Antibody Fv design against Cronobacter CpmK

Target, the CpmK protein from Cronobacter: MRRLAALAILLISTSSMAQQTAPYRARLQQALNAQSLCLGETAWPVTSRAGADVWLHARMEALVDAGLVVSRREGPQKRWTLTPTGRAEFHRHHDFCYGKMRVRTLEIKPQRDGIQAIFTYDIPALPHWAKTPSLRMADSELDNLISGIDNVHYQAVFIRENNGTLRLARGPEPLDLLY

Starting Fv, with heavy (HC) and light (LC) chains each numbered sequentially: VH: QVQLQESGPGLVKPSETLSLTCTVSGGSISSIGFYWGWIRQPPGKGLEWIGSIIFSGRTYYNPSLKSRVTISVDTSKNQFSLKMNSMTAADTAVYYCARVAILIFDSDGRHRSALVKYWGQGTLVTVSS VL: QSALTQPPSVSGAPGQRVAISCTGSSANISSRNARHWYQQLPRTAPKLLIYGNSNRPSGVPDRFSGSQSGTSASLVITGLQPEDEADYFCQSNLGLGSFLVFGTGTKVTVL

Predicted structure:
Amino acid sequence: MRRLAALAILLISTSSMAQQTAPYRARLQQALNAQSLCLGETAWPVTSRAGADVWLHARMEALVDAGLVVSRREGPQKRWTLTPTGRAEFHRHHDFCYGKMRVRTLEIKPQRDGIQAIFTYDIPALPHWAKTPSLRMADSELDNLISGIDNVHYQAVFIRENNGTLRLARGPEPLDLLY
Amino acid sequence: QVQLQESGPGLVKPSETLSLTCTVSGGSISSIGFYWGWIRQPPGKGLEWIGSIIFSGRTYYNPSLKSRVTISVDTSKNQFSLKMNSMTAADTAVYYCARVAILIFDSDGRHRSALVKYWGQGTLVTVSS
Amino acid sequence: QSALTQPPSVSGAPGQRVAISCTGSSANISSRNARHWYQQLPRTAPKLLIYGNSNRPSGVPDRFSGSQSGTSASLVITGLQPEDEADYFCQSNLGLGSFLVFGTGTKVTVL
């Protein structure tokens, strides 16, 4: 009888804490779902003079290595066009998108200016092309996001409205950004 | 709590190599999600980003300076360093080390960028014969 | 030739409103690149004032506000105070997001 009562108390405690965080997890995930993670390459083909725009050329050649584009020299210019794989990816989003953050761990803390959610994330179904080493070397945002999976802590701050809904007032942003 | 402190010579002769070190305290240089940067400011002028490094050694350089800049990291000492060769009078500046953060989402959820919250106090480097 | 252009100076009396513009002048600075703002007091390192176009870090008074429209951004100071006399720099990114580009800087003078 004492073991069953202790087990029931433990189960009630864990269930109550999970219910405490569930509305915040759902609202946070809704906010994250509204924004696909994408490379920001929305216009094709791309043309540039050979030897100019060092950053543009480095990024385009990393996309060639990822199998999304091919390059062709056209006189004094270089032109990048979509491969069949790149066209399929581009058609879905008019960009090269590699996923969305999914909330993994979540901790809720009250703050003076609202309710702080501290979370870690993963990126489910991360496509093979996004893992290409030369693309990660050429795209610091992609590399940062992949390196931070199940590690980097993010925050968001919510304000409970009079109607009981949660409004996102700050973030999502890296937790250590401001301290 | 994170603090950054530059160290190195304040005077460099023309054509020689500048070597600066940044010591990080109150945090780990191996923290994932941050970049460690060098930024300079000629006296009375604006700010110029030189480059950044992550703890694994991957570097990002300003293309106008890339040919003469090397940034390195020593995780065992919690330090990162700048070497810039072929110094000229135009390179006279205050040199800052910095922790660069990546912002994927902003308040309206659409903008991505890097920014600096933590700056070193800066060290003046004069290039003079 | 600078990728981000600011007016060299602005001035106002205490209590007044001043605005500082920050205009992208490179094809590689788009409306998708956030603007950040730094205050630099004399002989000090810059301090982050506004990030992500409009967010204030803790400890920055609400008389400082930021906004972006297209390739242009603005920092507004209302209720101007003598301690606001400083240099102000906007900052954005080129290419890979880790390349920092600073504006030409604006000196704010309090009359």

Every structure and outcome here is a computed prediction, and none comes from measurement.

Step 1. HC Ile32 to Val is paired with HC Phe105 to Ile. Ile32, in CDR-H1, packs against target Ser147 and Val152, while Phe105, in CDR-H3, lies among target Leu32, Gln35, Leu37, Met101 and Pro172. The pair is predicted to be strongly deleterious. The variant has no reliable binding pose, so new contacts cannot be assigned. Both replacements shrink a hydrophobic side chain and may leave gaps, but their effects cannot be separated. The starting design remains the incumbent, the best so far.

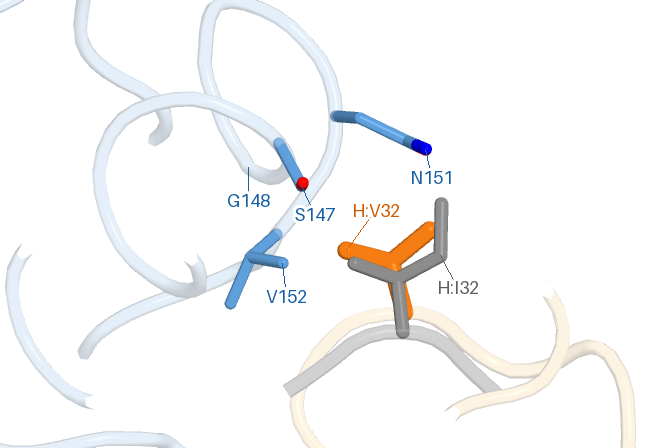
HC Ile32 to Val near target Ser147, Gly148, Asn151 and Val152, with the old side chain gray, the new one orange and the target residues blue. Here and below, any dashes link polar atoms that lie close in one sampled model; the text follows the consensus of the predictions, so the two can differ.

Step 2. Two replacements fall in CDR-H3, HC Ile104 to Tyr and HC Gly109 to Thr. Ile104 rests on target Glu141 and Leu145, and the backbone of Gly109 hydrogen-bonds to target Gln35. Computed binding goes down sharply, and neither is kept. The model cannot place this variant with confidence. Tyrosine may be too bulky for the site, or threonine may resist a backbone shape that glycine permits.

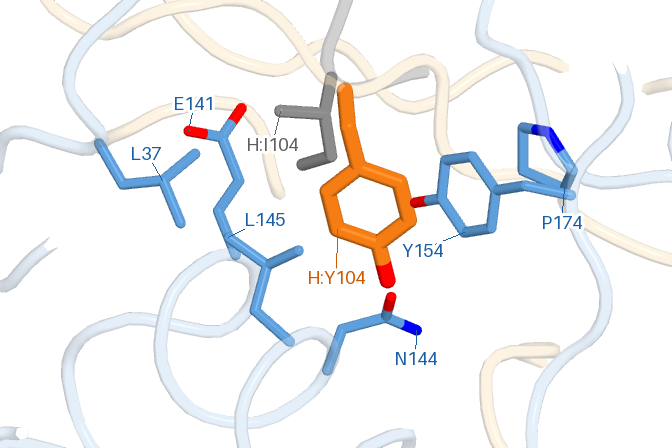
HC Ile104 to Tyr, overlaid on the earlier pose, with target Leu37, Glu141, Leu145 and Tyr154.

Step 3. HC Arg110 to Gln alters a CDR-H3 residue that only grazes target Gln35. The replacement is predicted to diminish binding and is dropped. Again the pose is uncertain. So slight a contact does not explain the loss, although the positive charge might help near acidic target residues.

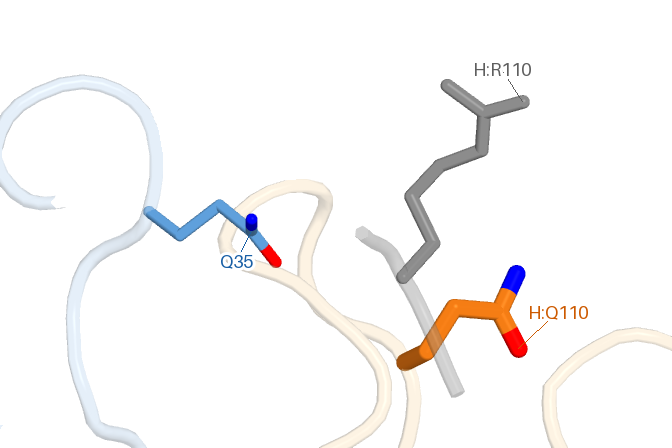
HC Arg110 to Gln, overlaid on the earlier pose, beside target Gln35.

Step 4. HC Ala114 to Trp changes a CDR-H3 position that has no consistent contact with the target. This is predicted to be beneficial, and the variant becomes the incumbent. Trp114 hydrogen-bonds to target Ser140 and packs against both Ser140 and Asn144. The indole probably covers helix surface beyond the reach of alanine while offering a donor suited to its polar residues. HC Phe105 also picks up target Tyr154, although some contacts with the target's tail, Asp176 to Tyr179, are lost.

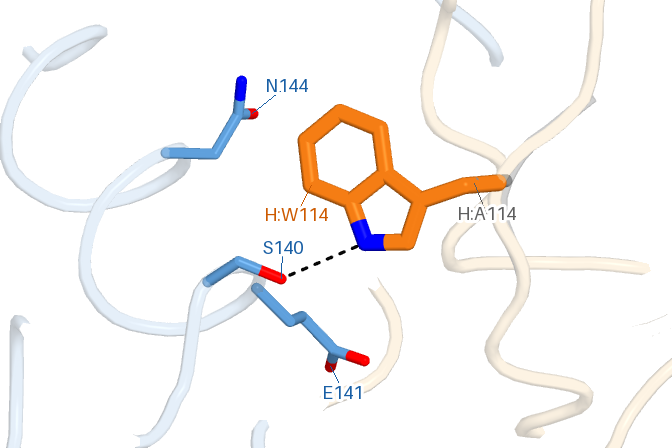
HC Ala114 to Trp with target Ser140, Glu141 and Asn144.

Step 5. HC Ile104 to Tyr is combined with LC Tyr51 to Val. Ile104 still sits on target Glu141 and Leu145. Tyr51, a framework residue, hydrogen-bonds to target Glu173 and packs against it and Leu177. The combination is predicted to diminish binding greatly, so the incumbent stands. No dependable pose emerges. Valine lacks the hydroxyl and reach of Tyr51, which could be enough to account for the result. Tyr104 now appears in two poor variants, but never alone, so it is only a suspect.

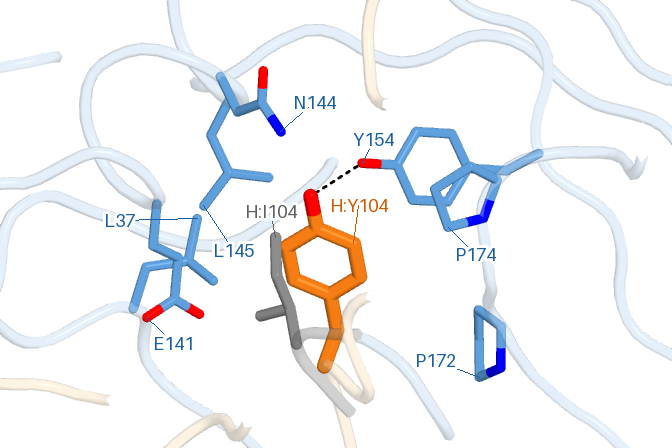
HC Ile104 to Tyr with target Leu37, Glu141, Leu145, Tyr154 and Pro174.

Step 6. The replacements are HC Arg112 to Phe in CDR-H3 and LC Pro57 to Trp in CDR-L2. Arg112 forms a salt bridge with target Glu141 and a hydrogen bond to the backbone of target Leu39, while Pro57 just brushes target Leu178. Computed binding goes down a long way, and both are discarded. The pose shifts, with Phe112 lying on target Ser140 and Glu141 and Trp57 making no lasting contact. HC Arg110 now pairs with Glu141. A phenyl ring supplies neither charge nor hydrogen bonds, a plausible cause of the loss, though removing the proline may also contribute.

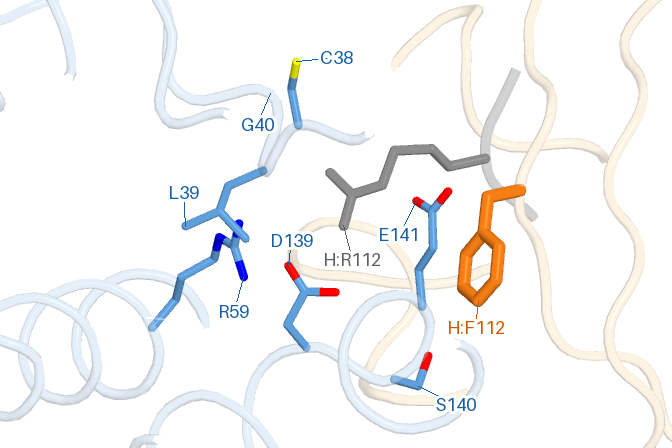
HC Arg112 to Phe with target Leu39, Arg59, Ser140 and Glu141.

Step 7. HC Ile102 to Leu moves the branch point of a CDR-H3 side chain that packs on target Glu141 and Asn144. The replacement is predicted to boost binding and is carried forward. Leu102 keeps both contacts and also reaches target Leu145, while HC Tyr118 loses a hydrogen bond to the backbone of target Tyr179. Since size and polarity are essentially unchanged, the gain probably reflects a better fit to the helix.

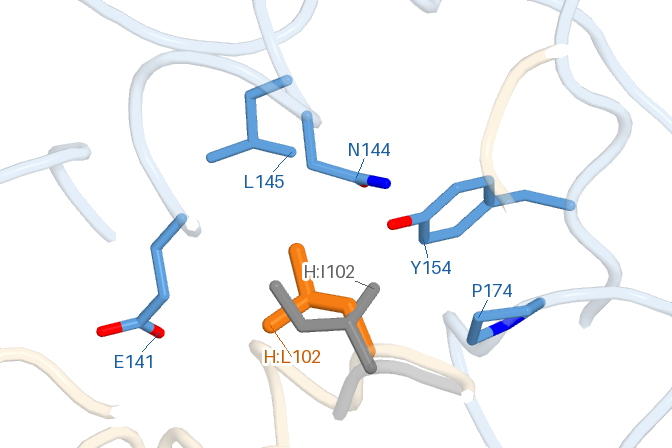
HC Ile102 to Leu with target Glu141, Asn144 and Leu145.

Step 8. HC Gly33 to Ala, in CDR-H1, accompanies HC Lys117 to Asp, in CDR-H3. The backbone of Gly33 hydrogen-bonds to target Asn144, and Lys117 bonds to the backbone of target Tyr179. Computed binding goes up, and both enter the incumbent. Ala33 packs on target Val152, and the backbone of HC Ile32 takes over the bond to Asn144. Asp117 lies against target Leu177 and Leu178, and both it and HC Tyr118 hydrogen-bond to the Leu178 backbone. HC Tyr35 loses its hold on target Ser140, and HC Arg99 trades a salt bridge with target Asp176 for a bond to its backbone. The added methyl group, the rearranged tail contacts or both could be responsible.

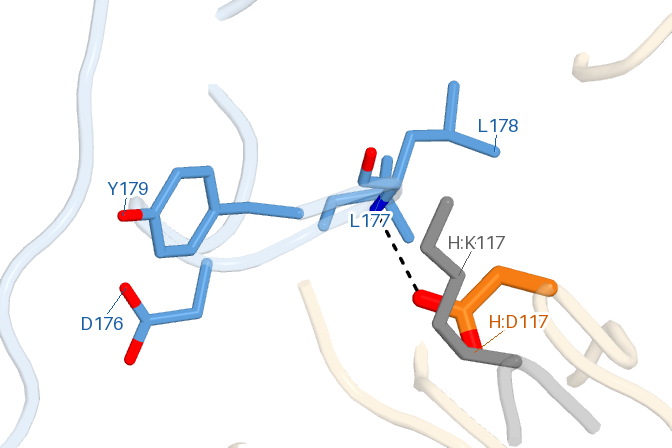
HC Lys117 to Asp with target Asp176, Leu177, Leu178 and Tyr179.

Step 9. HC Ile54 to Arg puts a charge at a CDR-H2 position with no regular target contact. It is predicted to be highly deleterious, and the incumbent is unchanged. Arg54 only skims target Asp143, Asn144 and Ser147, forming no salt bridge. HC Asp117 and Tyr118 both lose their bonds to the backbone of target Leu178. In this setting the long side chain may disturb the fit without finding a partner for its charge.

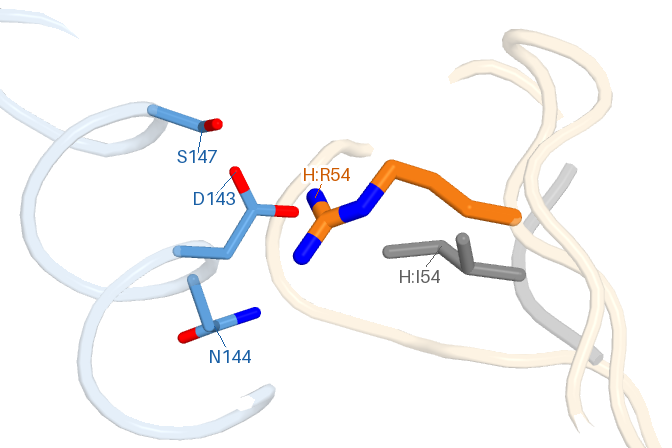
HC Ile54 to Arg near target Asp143, Asn144 and Ser147.

Step 10. HC Ser113 to Gly, in CDR-H3, is made together with LC Asn33 to Ser, in CDR-L1. Neither original residue touches the target consistently. The pair is predicted to be beneficial and is retained. Gly113 comes only into marginal contact with target Glu141, and Ser33 still makes no stable contact, so contacts do not account for the gain. Glycine might ease the loop conformation between HC Arg112 and Trp114, but neither replacement is tested alone.

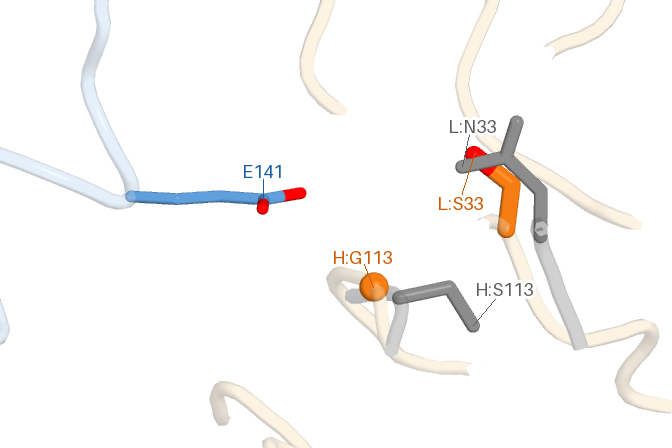
HC Ser113 to Gly and LC Asn33 to Ser, with target Glu141.

Step 11. HC Ile54 to Arg is now joined by HC Asp106 to Ser, in CDR-H3. In the incumbent, Ile54 lightly touches target Asn144, and Asp106 has no persistent contact. Together they are predicted to boost binding, giving a new incumbent. This time Arg54 makes a salt bridge with target Asp143. Ser106 grazes target Gln35, and HC Phe105 regains target Tyr154. The contrast with step 9 suggests that arginine is useful here only when it can pair with Asp143. Ser106 or the step 10 replacements might allow that, and removing a negative charge at HC 106 could also help in its own right.

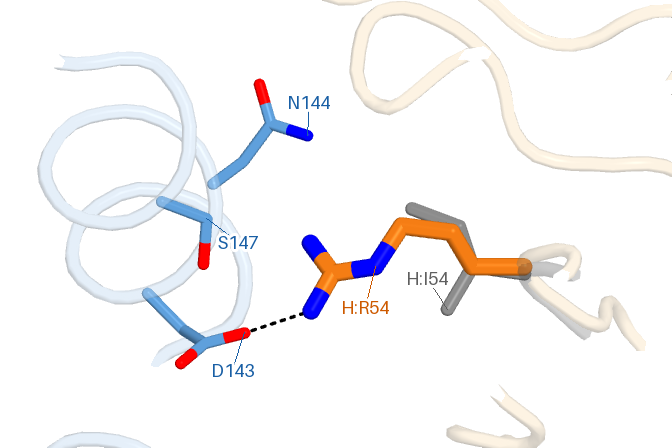
HC Ile54 to Arg with target Asp143, Asn144 and Ser147.

Step 12. LC Leu96 to Val shortens a CDR-L3 side chain that rests on target Arg59 and Ala138. The effect is predicted to be neutral, and the incumbent keeps leucine. Val96 holds on to Arg59 and exchanges Ala138 for target Trp55, while LC Arg32 gains a salt bridge with target Asp95. The contacts gained and lost appear to balance.

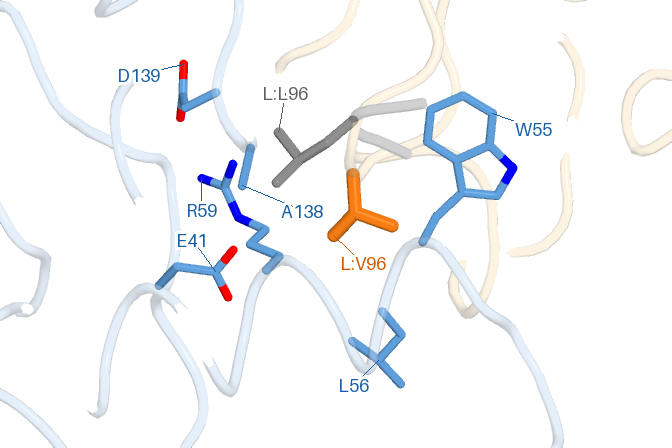
LC Leu96 to Val with target Trp55, Arg59 and Ala138.

Step 13. HC Tyr61 to Ala, in CDR-H2, is paired with HC Phe105 to Leu. Tyr61 has only a glancing contact with target Trp55, whereas Phe105 packs against target Leu32, Gln35, Met101, Tyr154 and Pro172. Computed binding goes down, and neither is adopted. Ala61 remains marginally in touch with Trp55. Leu105 keeps only Gln35 and Pro172, and HC Ile104 picks up Tyr154. An underfilled pocket is the likelier explanation, although a cost from losing Tyr61 cannot be excluded.

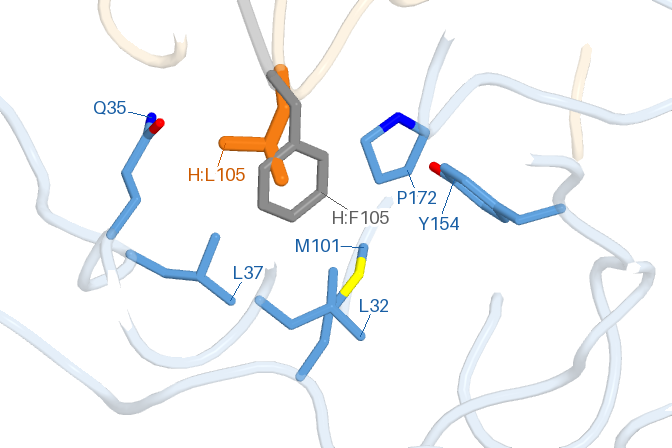
HC Phe105 to Leu among target Leu32, Gln35, Met101, Tyr154 and Pro172.

Step 14. HC Phe105 to Val is made alone, at the same pocket of target Leu32, Gln35, Met101, Tyr154 and Pro172. It is predicted to be strongly deleterious, and phenylalanine stays. Val105 reaches only Pro172. HC Ile104 gains target Met101 and Tyr154, and HC Leu102 gains target Leu145, evidently without making up for the ring. This isolated replacement suggests that the pocket needs a large, flat hydrophobic group, in line with the variants carrying isoleucine and leucine in steps 1 and 13.

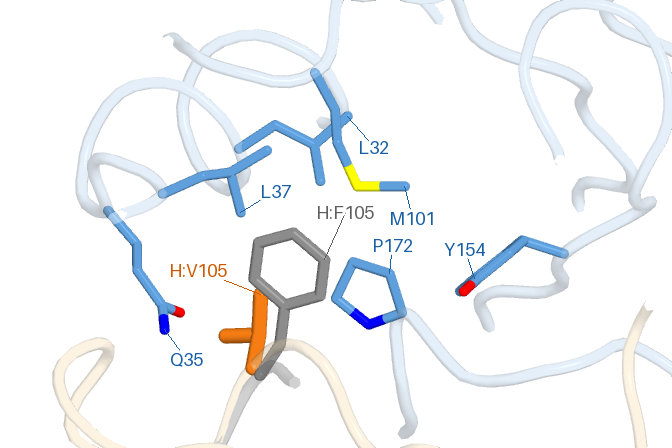
HC Phe105 to Val among target Leu32, Gln35, Met101, Tyr154 and Pro172.

The best design overall is the incumbent from step 11. It carries HC Ala33, Arg54, Leu102, Ser106, Gly113, Trp114 and Asp117, plus LC Ser33. Its interface is modelled with confidence, and its predicted binding is far better than that of the starting design.

Final Fv: VH: QVQLQESGPGLVKPSETLSLTCTVSGGSISSIAFYWGWIRQPPGKGLEWIGSIRFSGRTYYNPSLKSRVTISVDTSKNQFSLKMNSMTAADTAVYYCARVALLIFSSDGRHRGWLVDYWGQGTLVTVSS VL: QSALTQPPSVSGAPGQRVAISCTGSSANISSRSARHWYQQLPRTAPKLLIYGNSNRPSGVPDRFSGSQSGTSASLVITGLQPEDEADYFCQSNLGLGSFLVFGTGTKVTVL

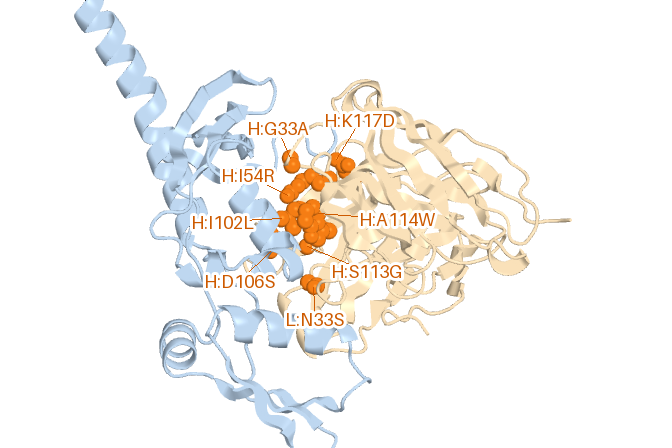
The whole final complex, with the target pale blue, the binder pale orange and the side chains that differ from the start as orange spheres.

Against CpmK, the predictions favor an interface carried largely by CDR-H3. The mostly hydrophobic target pocket of Leu32, Met101, Tyr154 and Pro172 prefers phenylalanine at HC 105. The target helix from Ser140 to Leu145 is best covered by tryptophan at HC 114 and leucine at HC 102, with isoleucine retained at HC 104. Its acidic residues suit arginine: HC Arg112 pairs with target Glu141, and HC Arg58 and Arg54 with target Asp143, although Arg54 is favored only alongside other replacements.

In the best model, the target's tail is held by backbone hydrogen bonds from HC Arg99, Asp117 and Tyr118, with LC Tyr51 bonding to nearby target Glu173. HC Ile32 and Ala33 cover target Val152, and LC 96 accepts leucine or valine.

The predictions argue against smaller aliphatic residues at HC 105, glutamine at HC 110, and an arginine at HC 54 that cannot reach its partner. Tyrosine at HC 104 and the loss of HC Arg112 or LC Tyr51 also look unfavorable, though that evidence comes only from paired replacements.